Antibody Fv substitutions against a Thiotrichales peroxiredoxin

The target is a predicted peroxiredoxin from Thiotrichales, or possibly one domain of it. The site is mostly loops, with a phenylalanine and a leucine contributed by helices.

Target sequence: MDNYLAPRHCVVILTTGNEDAGKRATLAFSAACSAIAMDMNSHVFLVGDGSFWAYEGHTHGIHAPGFPPLEELVSNYLELEGKLYICSACDQVCSLLPAKNHLPTKRAGVEPRGLASVLHYTINGSAITF

Starting Fv: VH: EVKLVESGGGLVKPGGSLKLSCAASGFDFNKHYMSWVRQTPEKRLEWVATISNDGSKKYSLDSVKGRFTFFRDNARNTLYLQMSSLRSEDTAMYFCSRNNGIGALDYWGQGTLVTVSS VL: DVLMTQTPLSLPVGLGDQASISCRSSQSLLGDNYVNYLEWYLQKPGQSPKLLIYKANVRASGVPDRFSGSGSGTDFTLKISRVEAEDLGVYYCFQDLHDPNTFGGGTKLEIK

Here is the predicted structure of the unmutated complex.
């Protein structure tokens, strides 16, 4: 019974930041929420420019046409116990805030993880990159 | 409720000194950059200084460097501005403000008036 | 320093009218992260300034939806779709991308 429909992992890799006004981030979190609705173990992994979305306040005001606001998607994802990671290497070197006056605080629920964690989850699952 | 309360303003002669305080409450003070902004008698706003959440990074107007020092005490939730060698052009209402994650000044105190005159 | 030029300096309006305020910067406010580091503040008589808009077009918490911001790079606009009495005061734009951070000279919104 369990080996027939064991819960699979869905790994959503988000590599883009604000350069497209959050369109790919919106698609990524929509897919991650859909994976939860399909009873998958959903993981969002923020890497490179995508680490922009790990920081408090950065999703506010992002509203792609035809989708819910990005902050709503991320909040709902986390409330549904979706997993959200920032790449540990990117966390230290990704100063995506260009001005000296900016706050480097991560939002609640973001966990640092290495890239190897992504590969581990795909053993019983799949990955989608945005 | 976020509150910021400035104090320590007053009348001082040119060349004098004052220490301003900003008492913060209603938020995690140690997670926010904080700024000083002043408003001249002509109602122009001027950013003065910004300090990082742990105090390790400090930014200020060139015109106040060497005369103003600013620091924070995260245990007491208090921001400070130590002004020395005051000039008449430093006359202003001094506000402390909180920076949000993008750098915007999302909460301001009521201000404390500094008047520099002979 | 980045010069922030607001127009008009004074804007008389009737209650219920639309109002539009311009802010032009001498350098681009679009960061490498594609955020416009432009804010709008309102200072009502006898009060401290209050944040209205940040990231050029995001309303701060509690700001009515009759306020909207637009623009990118060097040209920005604040619009009020239907002016109410509580909207009167001085509007300031502010940039926090470039050191030193700088304010515009202000636009006074007043009843004609």

The structures and the direction of every binding change come from computation, and none has been checked by measurement. Numbering runs sequentially along each chain and follows no antibody scheme. Binder residues are marked VH or VL, and unmarked residues are the target's.

At the start, VH Y33 lies against the loop from N101 to P104, VH Y59 hydrogen-bonds to the K100 backbone, and VL D99 forms a salt bridge with K100. Elsewhere, VL Y34 rests on N18 and E19, VL V35 on F52, and VH I102 on H58.

If VH G101H and VL D96Q are introduced, the predicted verdict for binding is improvement. The CDR-H3 glycine only grazes the target, whereas histidine has a side chain to lay against E56 and G57. In CDR-L3, the longer, neutral glutamine turns a marginal contact with N101 into packing and hydrogen bonding. The pose shifts, costing the bonds from VH K31 to T105 and VH Y59 to K100. Either substitution could account for the gain, and this candidate becomes the current lead.

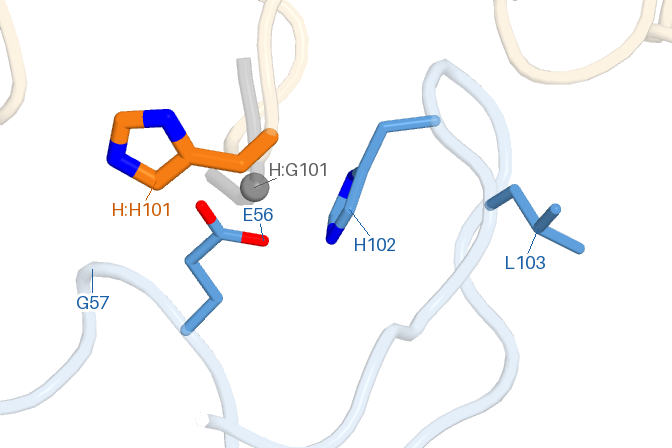
VH G101H is shown with E56, G57, H102 and L103, the old side chain in gray, the new one in orange and target residues in blue. Dashes in these pictures mark polar contacts in a single prediction; only those that persist from model to model count as bonds in the text.

Scoring of VH H32R, VH H101I and VH I102F places the candidate above the current lead. VH F102 settles against F52 and H58, where isoleucine has only a light touch on H58 and H102, so a ring plausibly suits these aromatic neighbours. VH I101 keeps G57, gives up E56 and bonds through its backbone to N101, while VH R32 merely brushes H102. The pose shifts again, and VH Y33 gains hydrogen bonds to N101 and H102. All three substitutions join the current lead.

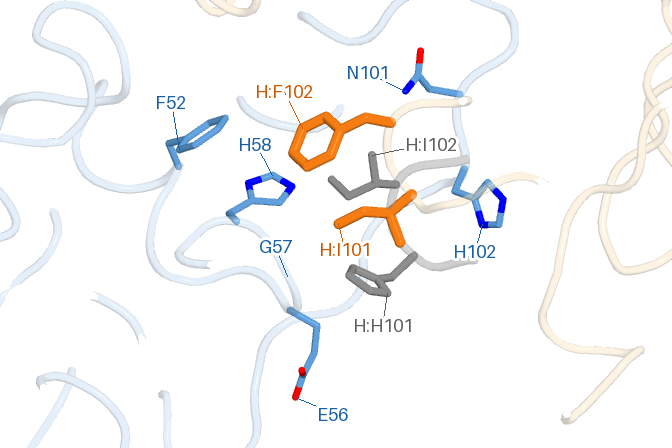
VH H101I and VH I102F are shown with F52, G57, H58 and N101.

The binder receives VH Y59F, VL Y34G and VL Y37F, and the predicted outcome is a steep decline. Phenylalanine lacks the hydroxyl that VH Y59 offers the A99 backbone, and glycine removes the ring covering N18 and E19. VL Y37, which lies on P98, also loses its hydroxyl. The model cannot place this candidate reliably, so its new contacts are unknown.

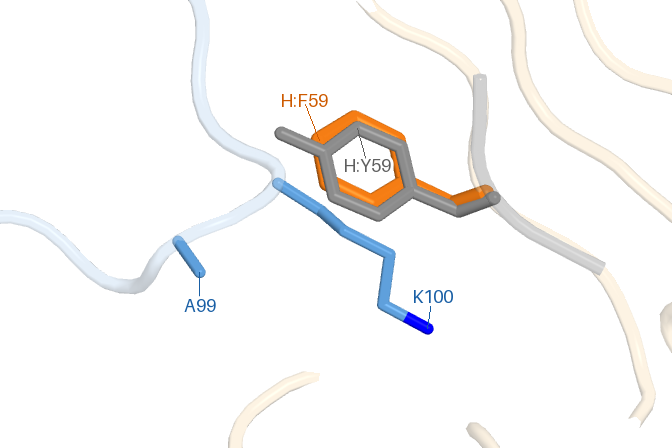
VH Y59F is shown beside A99 and K100, with the variant laid onto the earlier design's pose.

After VH Y33F and VL N33F, the predicted affinity is lower than the current lead's. VL F33 turns a glancing contact into packing across D49, F52, Q92, V93 and L96, though VL Y34 no longer rests on N18. VH F33 still lies along K100 to H102, but without the tyrosine's hydrogen bonds. The added packing apparently fails to repay these losses.

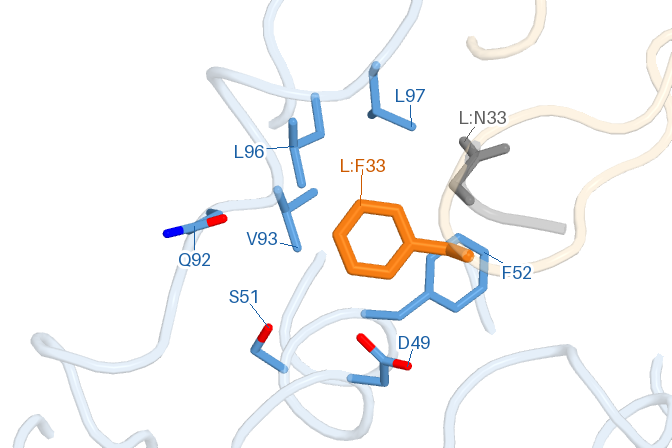
VL N33F is shown with D49, F52, Q92, V93 and L96.

Computationally, the binder carrying VH N100S and VL V35H binds far less favorably than the current lead. VL H35 keeps the valine's contact with F52 and adds H58. However, VH S100 loses the backbone hydrogen bond to H102, and VH Y33 loses its bonds to N101 and H102, which suggests a disturbed hold on that loop.

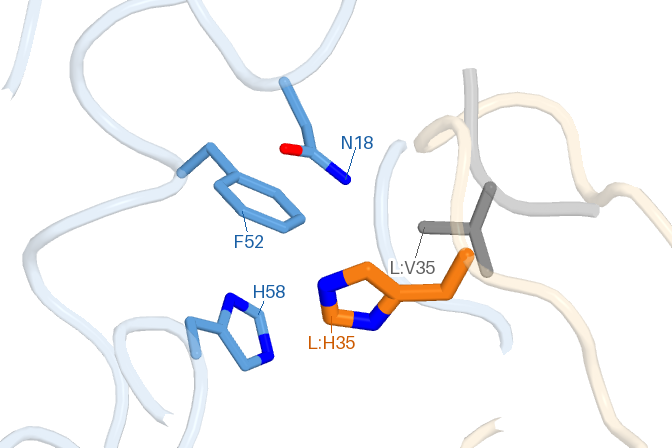
VL V35H is shown with N18, F52 and H58.

The complex bearing VH Y33N, VL Y54F and VL V58A is likely much looser than the current lead's. Asparagine hydrogen-bonds to N101 but does not reproduce the ring's packing along K100 to H102. Framework residue VL F54 leans more firmly on H60, while VL A58 loses G61. Despite new backbone bonds from CDR-H3, VH F102 leaves F52, so lost aromatic packing may be part of the cost.

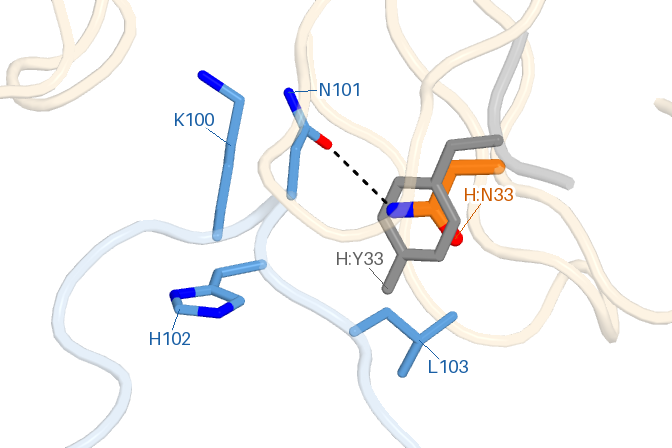
VH Y33N is shown with K100, N101, H102 and L103.

If VH N100S, VL Y34F and VL L97G are introduced, the expected verdict is severe impairment. The serine keeps the backbone bond to H102, and the phenylalanine keeps the contacts with N18 and E19. Glycine, though, gives up leucine's nonpolar contact with P98. That may contribute to the shifted pose, in which VH Y33 slips off N101 and bonds to the L103 backbone.

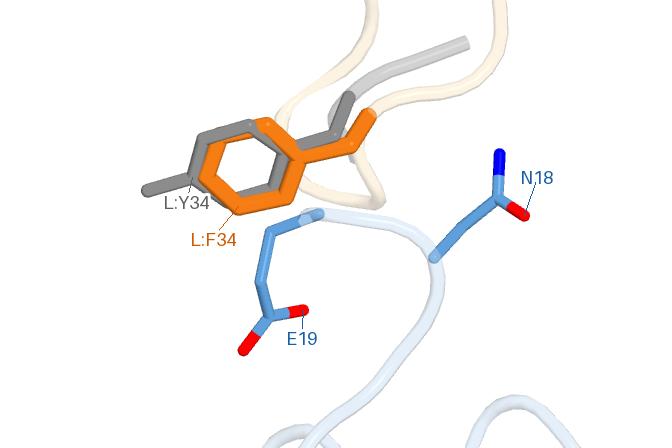
VL Y34F is shown with N18 and E19.

Scoring of VL Y34M and VL L97W puts the candidate far below the current lead. A flexible chain replaces the ring on N18 and E19, and a bulky indole replaces the leucine on P98. Crowding is conceivable, but there is no trustworthy pose to explain the result.

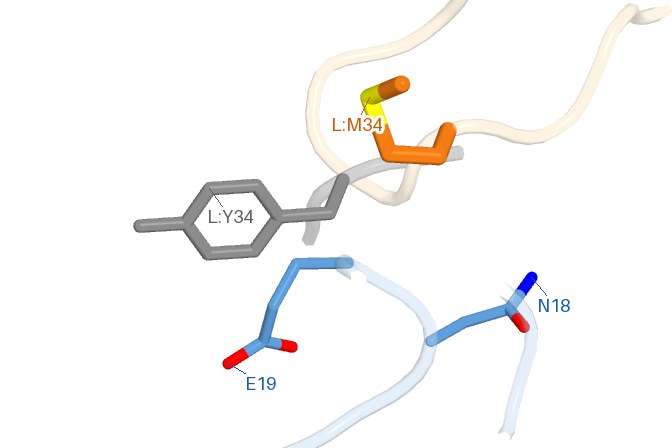
VL Y34M is shown with N18 and E19.

The binder receives VH F102I and VL N33H, and the computed outcome is a decline. Isoleucine touches G57 instead of F52 and H58, consistent with a preference for a ring here. VL H33 firms up the asparagine's faint contacts, lying on F52 and bonding through its backbone to N18. Meanwhile, the hydrogen bonds of VH Y33 move from N101 and H102 to A99.

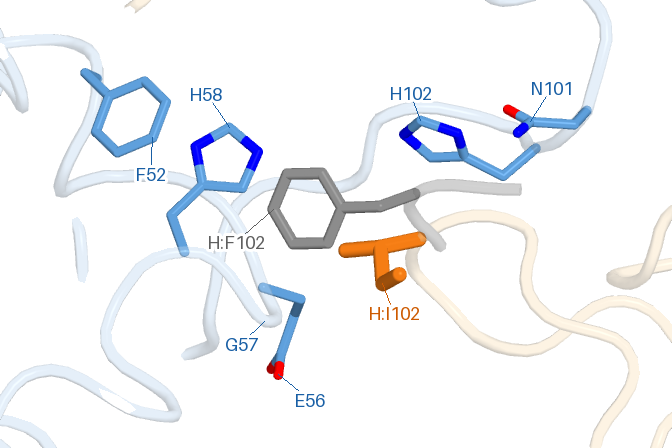
VH F102I is shown with F52, G57 and H58.

After VH Y33R, VH Y59L and VL D99E, the modelled affinity is far lower. The tyrosines lining A99 to H102 are gone, and the acid paired with K100 is longer. Arginine also puts positive charge near that lysine, but the pose is too uncertain to show what matters.

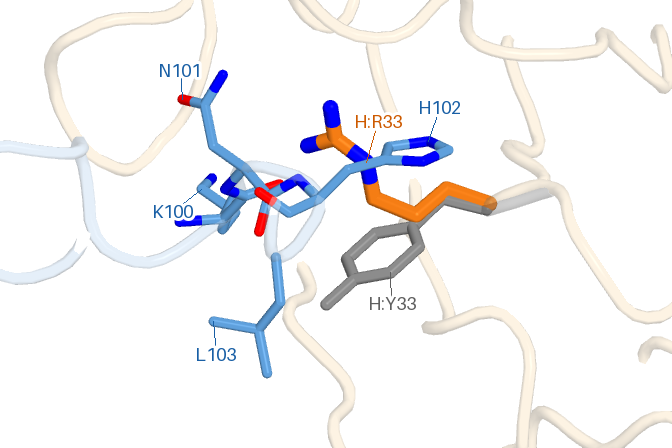
VH Y33R is shown beside K100 to L103, with the variant laid onto the earlier design's pose.

Computationally, the binder carrying VH R32N and VH G103S compares very unfavorably with the current lead. The old residues only skim H102 and N101, and their replacements make no stable contact. Yet VH I101 loses G57 and its bond to N101, and VH F102 loses F52. The effect looks indirect, perhaps because glycine permits a CDR-H3 conformation that serine resists.

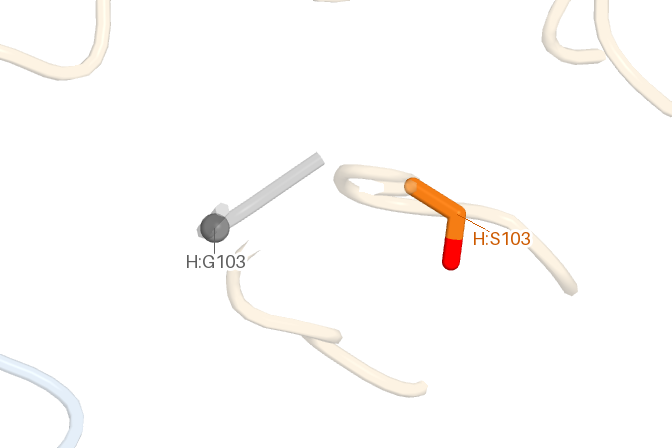
VH G103S is shown with the old binder laid onto the new pose and no target residue close enough to draw.

The complex bearing VH R32Q and VL D99W is likely far looser than the current lead's. Tryptophan lies against K100 and N101 but has no charge to sustain the aspartate's salt bridge, a plausible cost. VH Q32 loses the faint contact with H102, and the bonds from VH Y33 to H102 and VH Y59 to A99 also disappear.

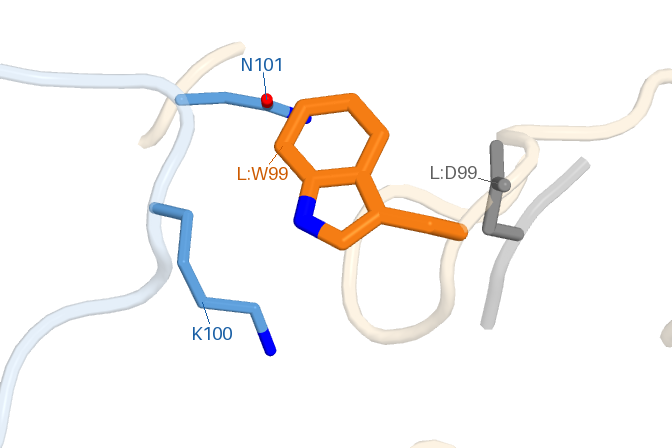
VL D99W is shown with K100 and N101.

If VH N99D and VL Y34A are introduced, binding is predicted to be heavily impaired. Where asparagine hardly reaches H102, VH D99 hydrogen-bonds to it and forms a salt bridge with K100. But VL D99 loses its own bridge, so the lysine has simply changed partners. VL A34 touches D49 and abandons N18 and E19, which may be the greater loss.

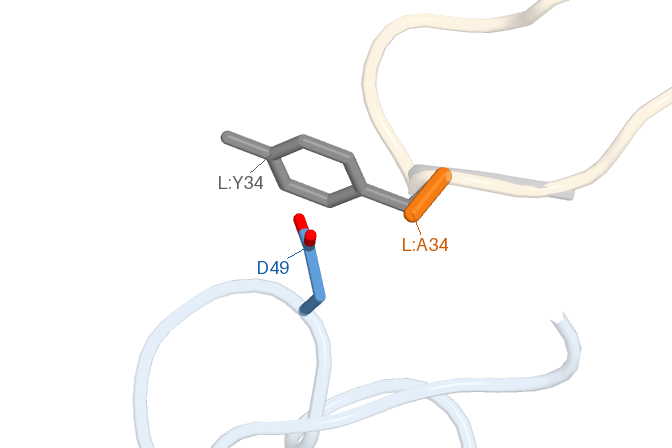
VL Y34A is shown beside D49, with the old binder laid onto the new pose.

Scoring of VH F102L and VL D32V places the candidate far below the current lead. Valine rests on L96 as the aspartate does. Leucine loses F52 and only grazes H58, and neighbouring VH I101 loses its bond to N101. Hydrophobicity alone seems a poor replacement for phenylalanine's reach and flat face, though the lost CDR-L1 charge may also count.

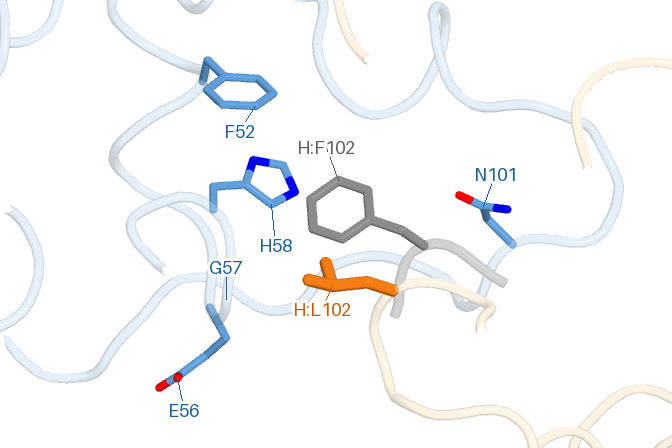
VH F102L is shown with F52, G57, H58 and N101.

The binder receives VH Y33E, VH Y59F and VL Y54I, and predicted binding declines sharply. Glutamate bonds to H102 and the L103 backbone but no longer covers K100 and N101. VH F59 loses the A99 bond and moves to N101, while VL I54 loses a slight contact with H60. In the shifted pose, VH W47 leaves K100 and VH F102 leaves F52, suggesting a poorer fit overall.

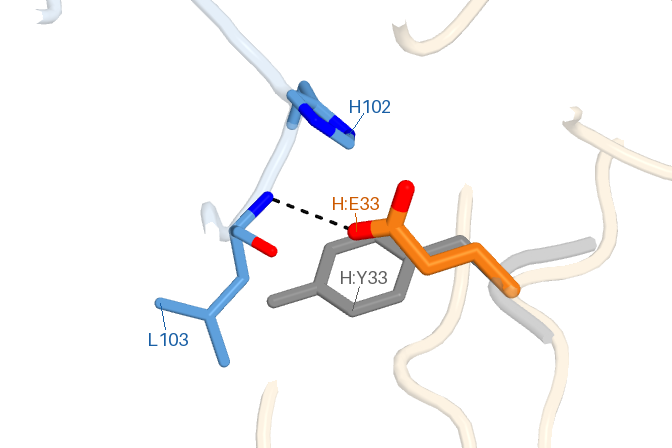
VH Y33E is shown beside H102 and L103, with the old binder laid onto the new pose.

After VH Y33N, VL N33I and VL Y34N, the expected affinity is much lower. VL I33 makes fuller contact than asparagine with nonpolar F52, L96 and L97. However, VH N33 bonds to the K100 backbone and packs only against H102, and VL N34 keeps the backbone bond to N18 but packs only against E19. Small amides probably cover too little of the surface the tyrosines occupy.

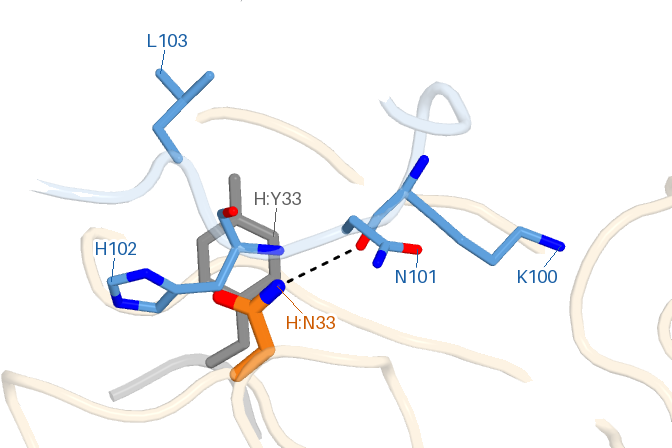
VH Y33N is shown with K100, N101, H102 and L103.

The best design overall is the second candidate, predicted to bind far better than the start. It carries VH H32R, VH G101I (by way of histidine), VH I102F and VL D96Q, and its interface is modelled with confidence.

Final Fv: VH: EVKLVESGGGLVKPGGSLKLSCAASGFDFNKRYMSWVRQTPEKRLEWVATISNDGSKKYSLDSVKGRFTFFRDNARNTLYLQMSSLRSEDTAMYFCSRNNIFGALDYWGQGTLVTVSS VL: DVLMTQTPLSLPVGLGDQASISCRSSQSLLGDNYVNYLEWYLQKPGQSPKLLIYKANVRASGVPDRFSGSGSGTDFTLKISRVEAEDLGVYYCFQQLHDPNTFGGGTKLEIK

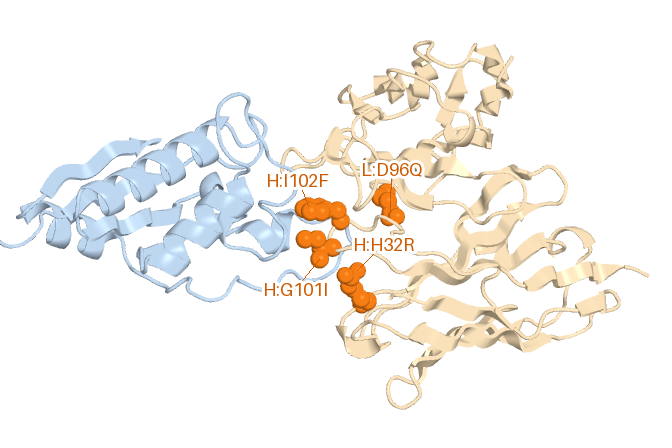
The whole final complex is shown with the target pale blue, the binder pale orange and side chains that differ from the start as orange spheres.

The predictions favor a binder that holds the P98 to H102 loop with both packing and hydrogen bonds, although substitutions always come in groups here, so each position's role is an inference. That means tyrosines at VH 33 and VH 59, aspartate at VL 99 facing K100, and leucine at VL 97 on P98. In CDR-H3 they favor asparagine at VH 100, a side chain such as isoleucine at VH 101 to reach G57, phenylalanine at VH 102 against F52 and H58, and glycine at VH 103. At VL 34 they favor keeping the tyrosine over N18 and E19. They disfavor shrinking these aromatics, removing the VH tyrosines' hydroxyls, disrupting the VL D99 salt bridge, and adding CDR-L1 packing while giving up hydrogen bonds to N101 and H102.